A phenylalanine on a strand of the target marks the site studied here, with helices on either side. The target is a DUF4898 domain-containing protein from Sulfurisphaera, possibly a single domain of it, and the binder is a nanobody. Every structure and binding outcome below comes from computation, not experiment.

Target sequence: MVNVESIESSITELLKLYDCKDCHIVNFILIKDIYRFFKFVFDNESTKFIVILPSSNRELEKIIKDIGKNKVRVFYSIDLKENSFIICFCNK

Starting nanobody: EVQLVESGGGLVQPGGSLRLSCAASGRTSSIKIMAWFRQAPGQEREFVAGIFLSGGRTLYADSVRGRFTNSRDNSKNTLYLQMNSLRAEDTAVYYCAAVKISLDGLIPTDEEYDYWGQGTLVTVSS

Numbering runs sequentially along each chain and follows no antibody scheme. The phenylalanine is target F75, and the binder's CDR3 loop runs alongside its strand. All changes are in the binder, and each mutant is compared with the working design, the best one so far.

## Mutant 1: position 108

The change is P to V at position 108, where the CDR3 proline rests against target F75. Predicted affinity falls sharply relative to the starting design, and no reliable complex emerges. Valine is also nonpolar, so the loss probably reflects the proline ring's shape or its restraint of the backbone.

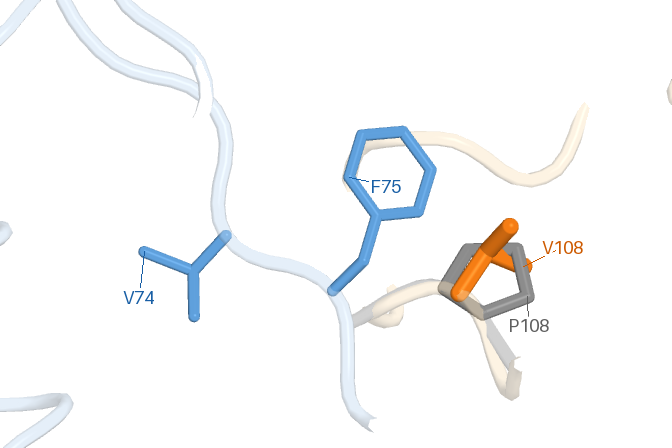
P to V at position 108 beside target V74 and F75, with the old side chain gray, the new one orange and the target's residues blue. The close-ups each come from a single predicted structure, whose polar contacts are dashed; only those that persist from model to model count as bonds in the text.

## Mutant 2: position 99

The change is V to F at position 99, a CDR3 residue with no stable target contact. With it installed, the nanobody is predicted to be a better binder, and this becomes the working design. F99 also stays off the target, while binder L103 loses contact with target E13 and binder L106 with target F75. The contacts do not explain the gain, though the ring may support the loop from within.

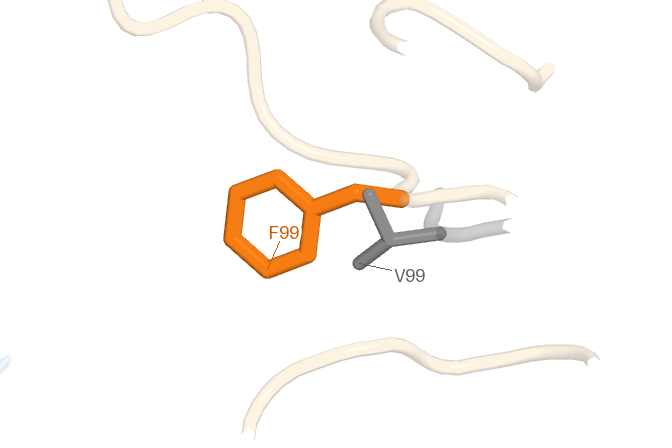
V to F at position 99, with no target residue close enough to draw.

## Mutant 3: positions 52 and 108

F to Y at position 52, in CDR2, accompanies P to N at position 108. The old residues touch target I78 and F75, respectively. Predicted affinity after these changes is greatly reduced, and the binding mode is uncertain. Both add polarity at nonpolar contacts, but mutant 1 suggests that losing the proline could suffice.

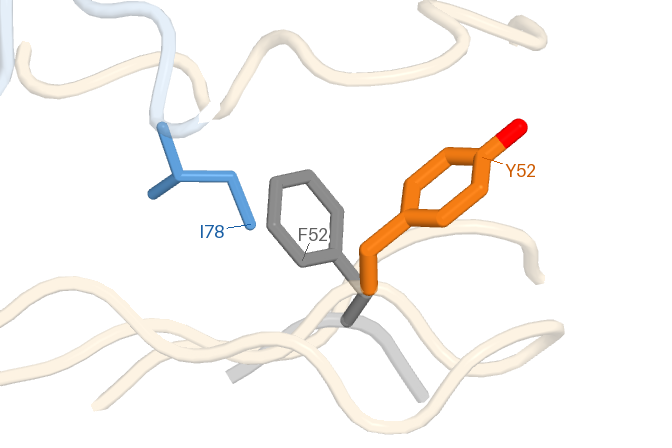
F to Y at position 52, beside target I78.

## Mutant 4: positions 57 and 106

This mutant pairs R to K at position 57 with L to N at position 106. Binder R57 lies against target I78 and forms a salt bridge with D79, while binder L106 sits among target S10, L14, I52 and S77. Predicted affinity drops steeply, with no dependable placement on the target. Lysine keeps the charge, so a polar amide in the leucine's partly hydrophobic pocket is the likelier cause.

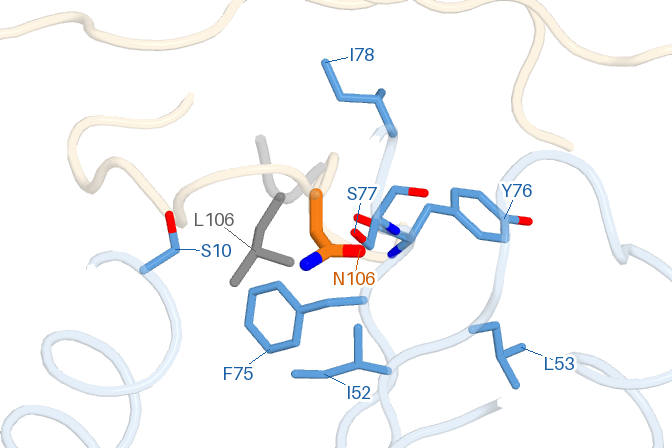
L to N at position 106, laid onto the earlier design's pose near target S10, I52 and S77.

## Mutant 5: positions 103 and 108

The changes are L to H at position 103 and P to F at position 108. Both old residues contact target F75, and the leucine also reaches target L14. With these installed, the model expects a far poorer binder and cannot settle on a complex. The missing proline again offers an explanation, leaving histidine's effect unknown.

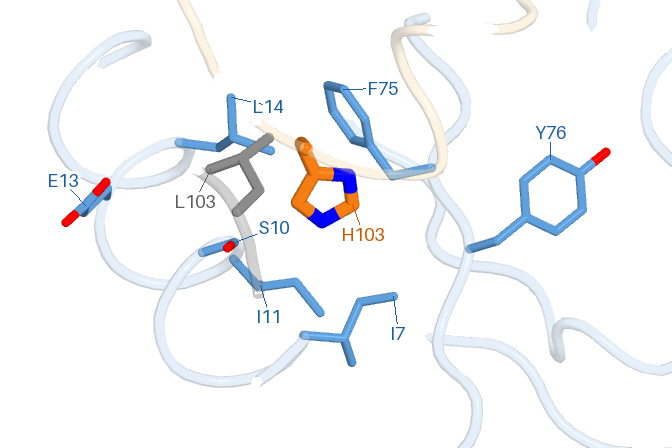
L to H at position 103, near target E13, L14 and F75.

## Mutant 6: positions 52 and 104

F to L at position 52 comes with D to R at position 104. Binder F52 touches target I78, and the backbone of binder D104 hydrogen-bonds to target S10. Predicted affinity improves, and both changes enter the working design.

L52 keeps the I78 contact, and R104 lies against S10. Binder L59 leaves target I78, and binder D110 no longer sits close to the like-charged target E61. Relief of that repulsion may help, but neither change can be credited alone.

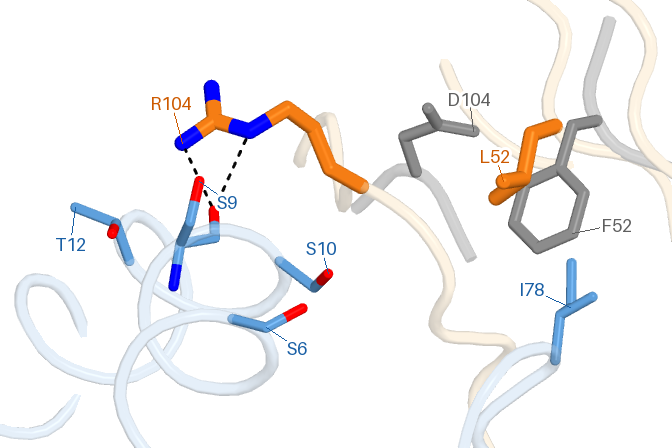
D to R at position 104 and F to L at position 52, with target S9, S10 and I78.

## Mutant 7: position 109

The change is T to S at position 109. The threonine contacts target E61, K65, V74 and Y76, and hydrogen-bonds to K65 and the V74 backbone. Predicted affinity roughly matches that of the working design, which is retained. Serine preserves the hydrogen bonds and the packing with V74 and Y76, suggesting that threonine's methyl group is dispensable.

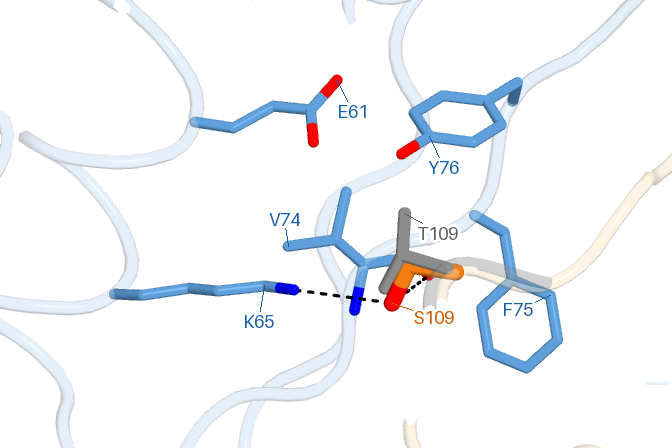
T to S at position 109, with target E61, K65, V74 and Y76.

## Mutant 8: positions 108 and 109

P to T at position 108 and T to V at position 109 replace the ring against target F75 and the hydroxyl near target K65 and V74. The resulting binder is predicted to be much weaker, without a well-defined docking position. Valine resembles threonine in shape but has no side-chain hydrogen bonds to offer. That loss, the missing proline or both could be responsible.

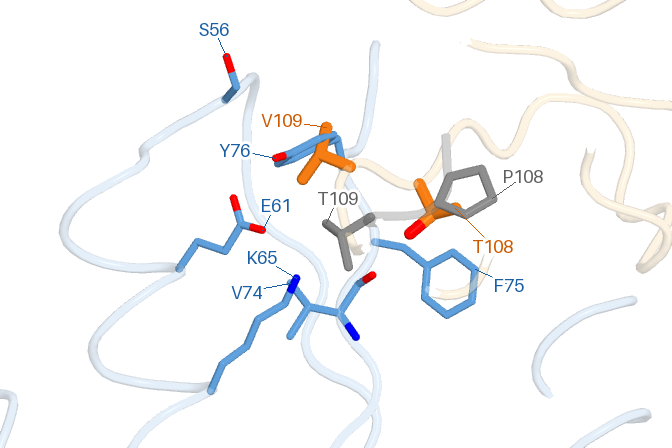
P to T at position 108 and T to V at position 109, laid onto the earlier design's pose beside target K65, V74 and F75.

## Mutant 9: positions 104 and 112

The changes are R to I at position 104, which touches target S10, and E to D at position 112, which contacts target F75 and forms a salt bridge with R73. Modelled affinity is sharply reduced, and the complex is unresolved. The shorter aspartate may reach R73 poorly, although the isoleucine could also contribute.

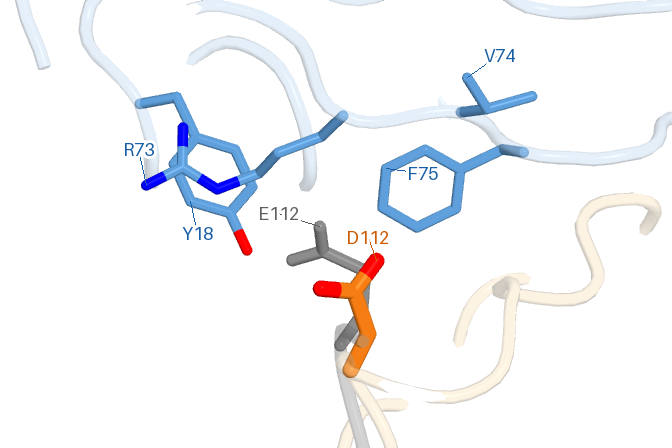
E to D at position 112, near target R73 and F75.

## Mutant 10: positions 105 and 112

G to S at position 105 is combined with E to D at position 112. The glycine makes a backbone hydrogen bond with target I78, and the glutamate pairs with target R73. Predicted affinity decreases greatly, with no trustworthy binding geometry. Aspartate is a suspect shared with mutant 9, but serine may also disfavor a backbone shape that glycine allows.

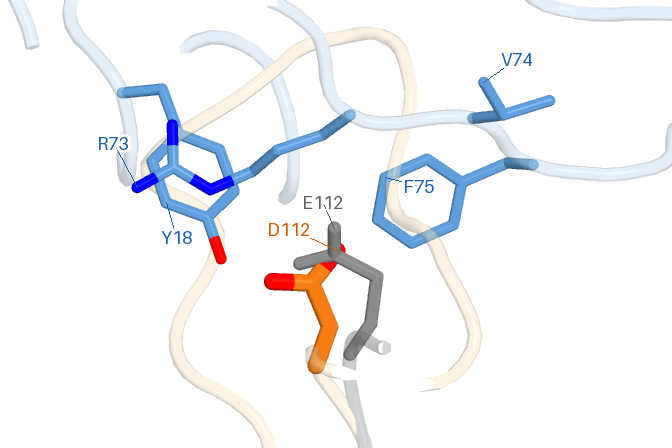
E to D at position 112, laid onto the earlier design's pose near target R73 and F75.

## Mutant 11: positions 104 and 107

This mutant carries R to L at position 104 and I to V at position 107. Binder R104 touches target S10, while binder I107 lies across target Y76 and I78 and pairs its backbone with Y76. The prediction is an inferior binder.

The L104 backbone hydrogen-bonds to target S6 and S10. V107 keeps the backbone pairing but loses the side-chain packing, a plausible cost of being smaller. The salt bridge from binder E46 to target R58 also disappears.

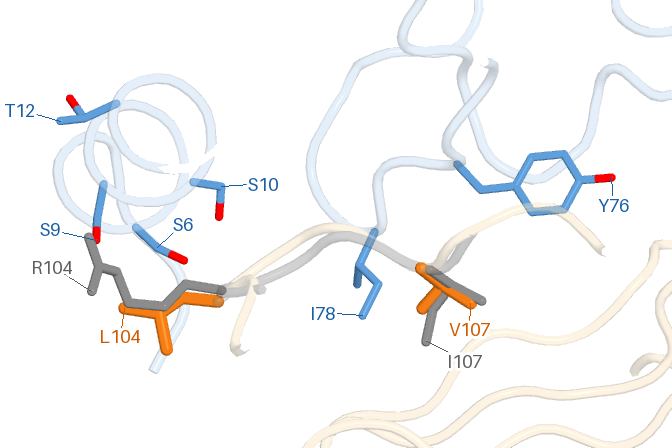
R to L at position 104 and I to V at position 107, with target S6, S10, Y76 and I78.

## Mutant 12: positions 107 and 110

I to S at position 107 replaces the side chain covering target Y76 and I78, and D to G at position 110 replaces one that only grazes target K65. Expected affinity is much lower, and the model finds no convincing complex. Serine probably cannot supply isoleucine's nonpolar contact, and glycine may loosen the loop.

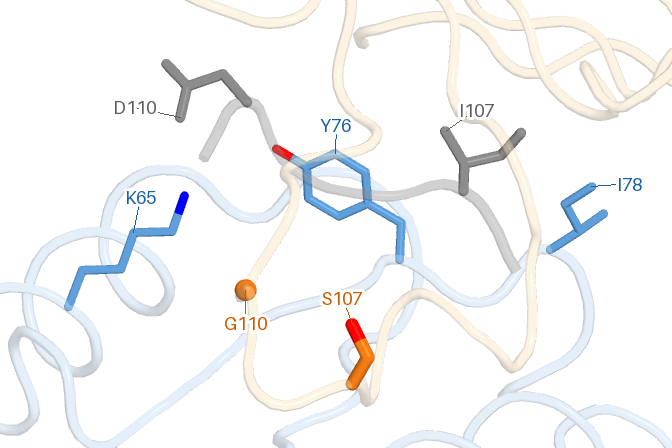
I to S at position 107 and D to G at position 110, laid onto the earlier design's pose with target K65, Y76 and I78.

## Mutant 13: positions 103 and 111

The changes are L to Y at position 103, against target L14 and F75, and E to Y at position 111, which forms a salt bridge with target K65. Predicted affinity falls far below that of the working design, and the orientation is uncertain. Tyrosine cannot replace the charge at 111 and may be too bulky at 103, but these effects are not separated.

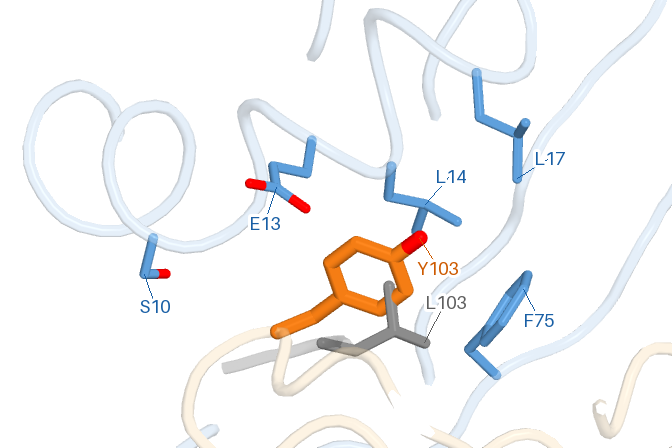
L to Y at position 103, near target E13, L14 and F75.

## Mutant 14: positions 103 and 109

L to I at position 103 accompanies T to V at position 109. The leucine touches target L14 and F75, and the threonine hydrogen-bonds to target K65 and V74. With both installed, the nanobody is predicted to bind far less well and adopts no clear position. As in mutant 8, the lost hydroxyl is a plausible cause, though isoleucine's different branching may also matter.

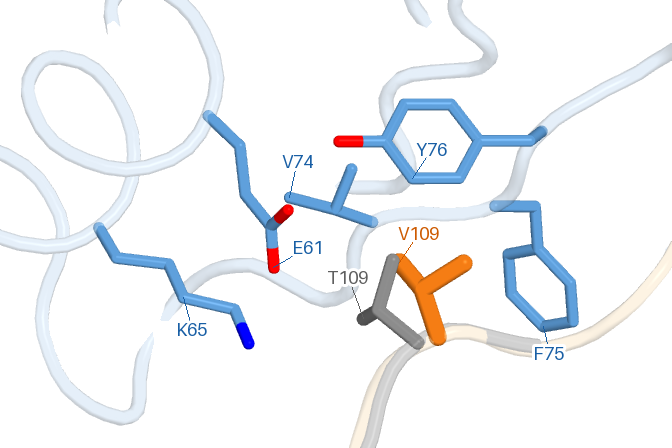
T to V at position 109, with target E61, K65 and V74.

## Mutant 15: position 109

The change is T to L at position 109 alone, at the residue that hydrogen-bonds to target K65 and V74. Predicted affinity is greatly reduced. Leucine contacts target S56, E61, V74, F75 and Y76 and keeps the backbone pairing with V74, but the side-chain hydrogen bonds vanish. Given serine's tolerance here, the position appears to need a small hydroxyl-bearing residue more than broader packing.

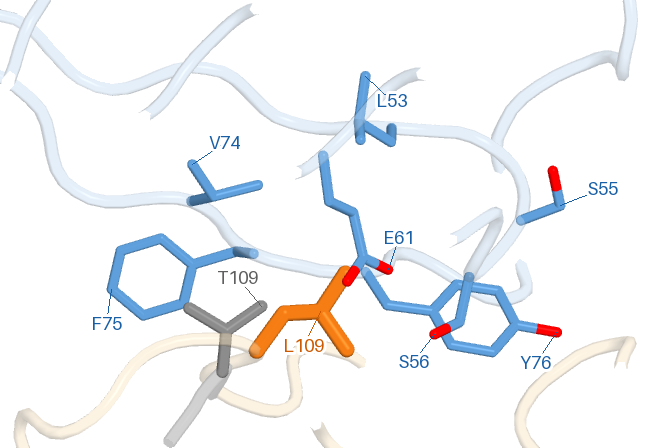
T to L at position 109, with target S56, E61, V74, F75 and Y76.

## Mutant 16: positions 103 and 107

L to Y at position 103 is paired with I to M at position 107. The leucine contacts target L14 and F75, and the isoleucine target Y76 and I78. Computed affinity decreases steeply.

Y103 keeps the leucine's partners and adds target E13, but binder I101 loses target L17. M107 retains only the backbone bond to Y76. Crowding at 103 and poorer fit at 107 may both contribute.

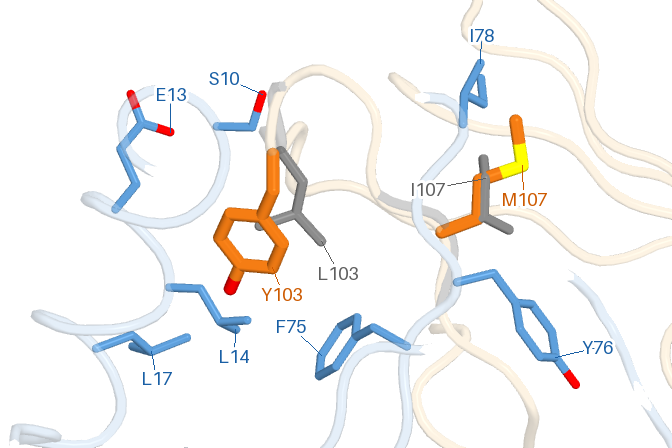
L to Y at position 103 and I to M at position 107, with target E13, L14, F75, Y76 and I78.

## Mutant 17: positions 103 and 106

The changes are L to S at position 103, beside target L14 and F75, and L to F at position 106, among target I11, L14, I52 and S77. The model predicts a roughly equivalent binder, so the working design stands.

S103 only brushes target S10 and I11, while F106 contacts target I7, S10, I11, I52 and S77. Binder I101 gains target E13 and L14. The larger ring and this repacking may offset the smaller residue at 103.

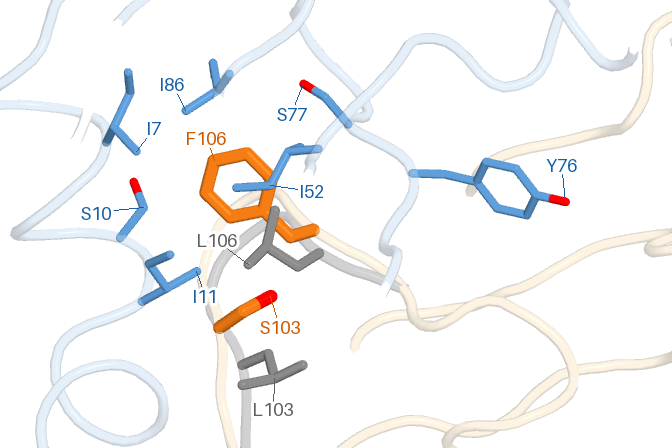
L to F at position 106 and L to S at position 103, with target I7, S10, I11, I52 and S77.

## Mutant 18: position 107

The only change is I to M at position 107, where the isoleucine covers target Y76 and I78. Predicted affinity is reduced. Methionine keeps the backbone bond but loses both side-chain contacts, as valine does, suggesting that isoleucine's shape matters. The decline is milder than in mutant 16, which points to an added cost from Y103 there.

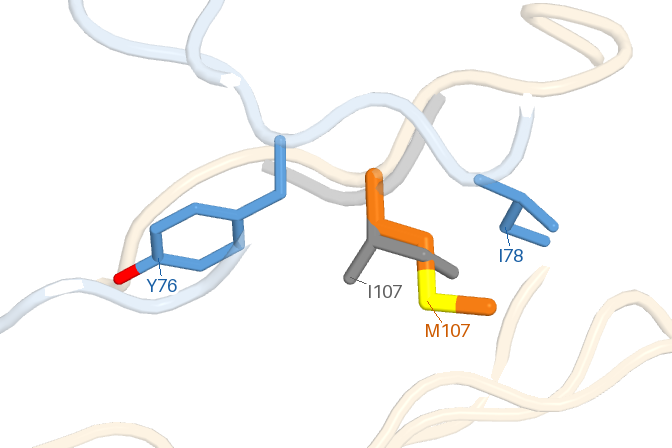
I to M at position 107, beside target Y76 and I78.

## Mutant 19: positions 109 and 110

T to S at position 109 is combined with D to E at position 110. The threonine hydrogen-bonds to target K65 and V74, and the aspartate makes only marginal contact with K65. Predicted affinity increases, and both changes are carried forward.

S109 keeps the hydrogen bonds, and binder F47 gains target S56, both as in mutant 7. Because serine alone is about neutral, the gain probably comes from E110 or the combination. E110 still only skims K65, so the contacts leave the reason open.

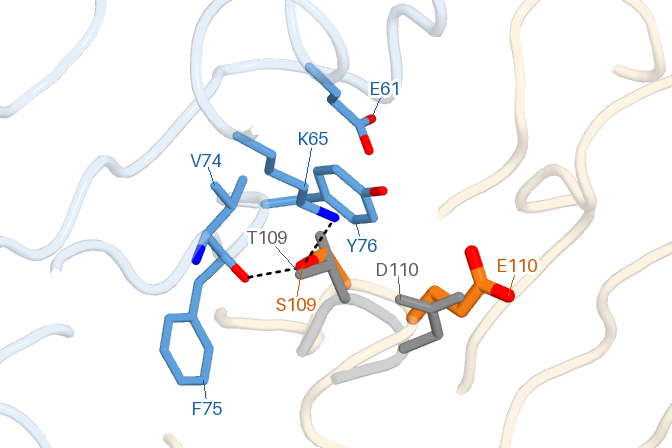
T to S at position 109 and D to E at position 110, with target E61, K65 and V74.

## What the predictions favor

Mutant 19 is the best design overall, with a confidently modelled interface and much higher predicted affinity than the start. It carries L52, F99, R104, S109 and E110.

Final nanobody: EVQLVESGGGLVQPGGSLRLSCAASGRTSSIKIMAWFRQAPGQEREFVAGILLSGGRTLYADSVRGRFTNSRDNSKNTLYLQMNSLRAEDTAVYYCAAFKISLRGLIPSEEEYDYWGQGTLVTVSS

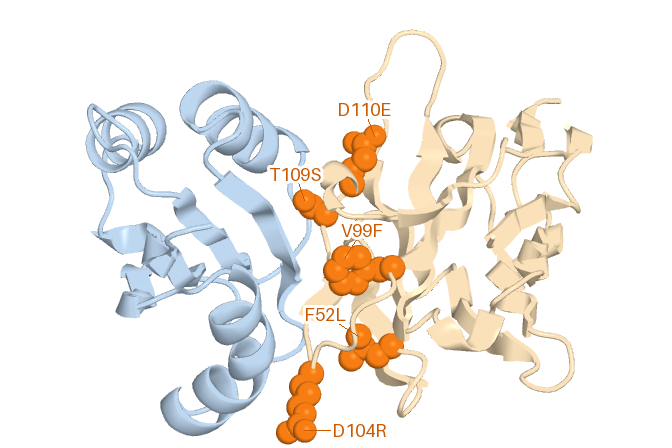
The whole final complex, with the target pale blue, the binder pale orange and the side chains that differ from the start as orange spheres.

The predictions favor a CDR3 that pairs with the target strand, with the backbones of binder residues 105, 107 and 109 bonded to target I78, Y76 and V74. Along this stretch they favor isoleucine at 107 over Y76 and I78, proline at 108 against F75, and serine or threonine at 109 for hydrogen bonds to K65 and V74. Binder position 106 suits a sizable hydrophobic residue near target I11 and I52, while leucine at 103 can give way to serine when 106 is phenylalanine.

Around this core, binder E111, E112, E46 and R57 form salt bridges with target K65, R73, R58 and D79, respectively, although none is tested in isolation. Phenylalanine at 99 is favored without touching the target.

The clearest things to avoid are replacing P108, putting a nonpolar side chain at 109 and exchanging I107 for methionine. Paired changes also caution against smaller residues at 107, tyrosine at 103, serine at 105, asparagine at 106 and aspartate at 112.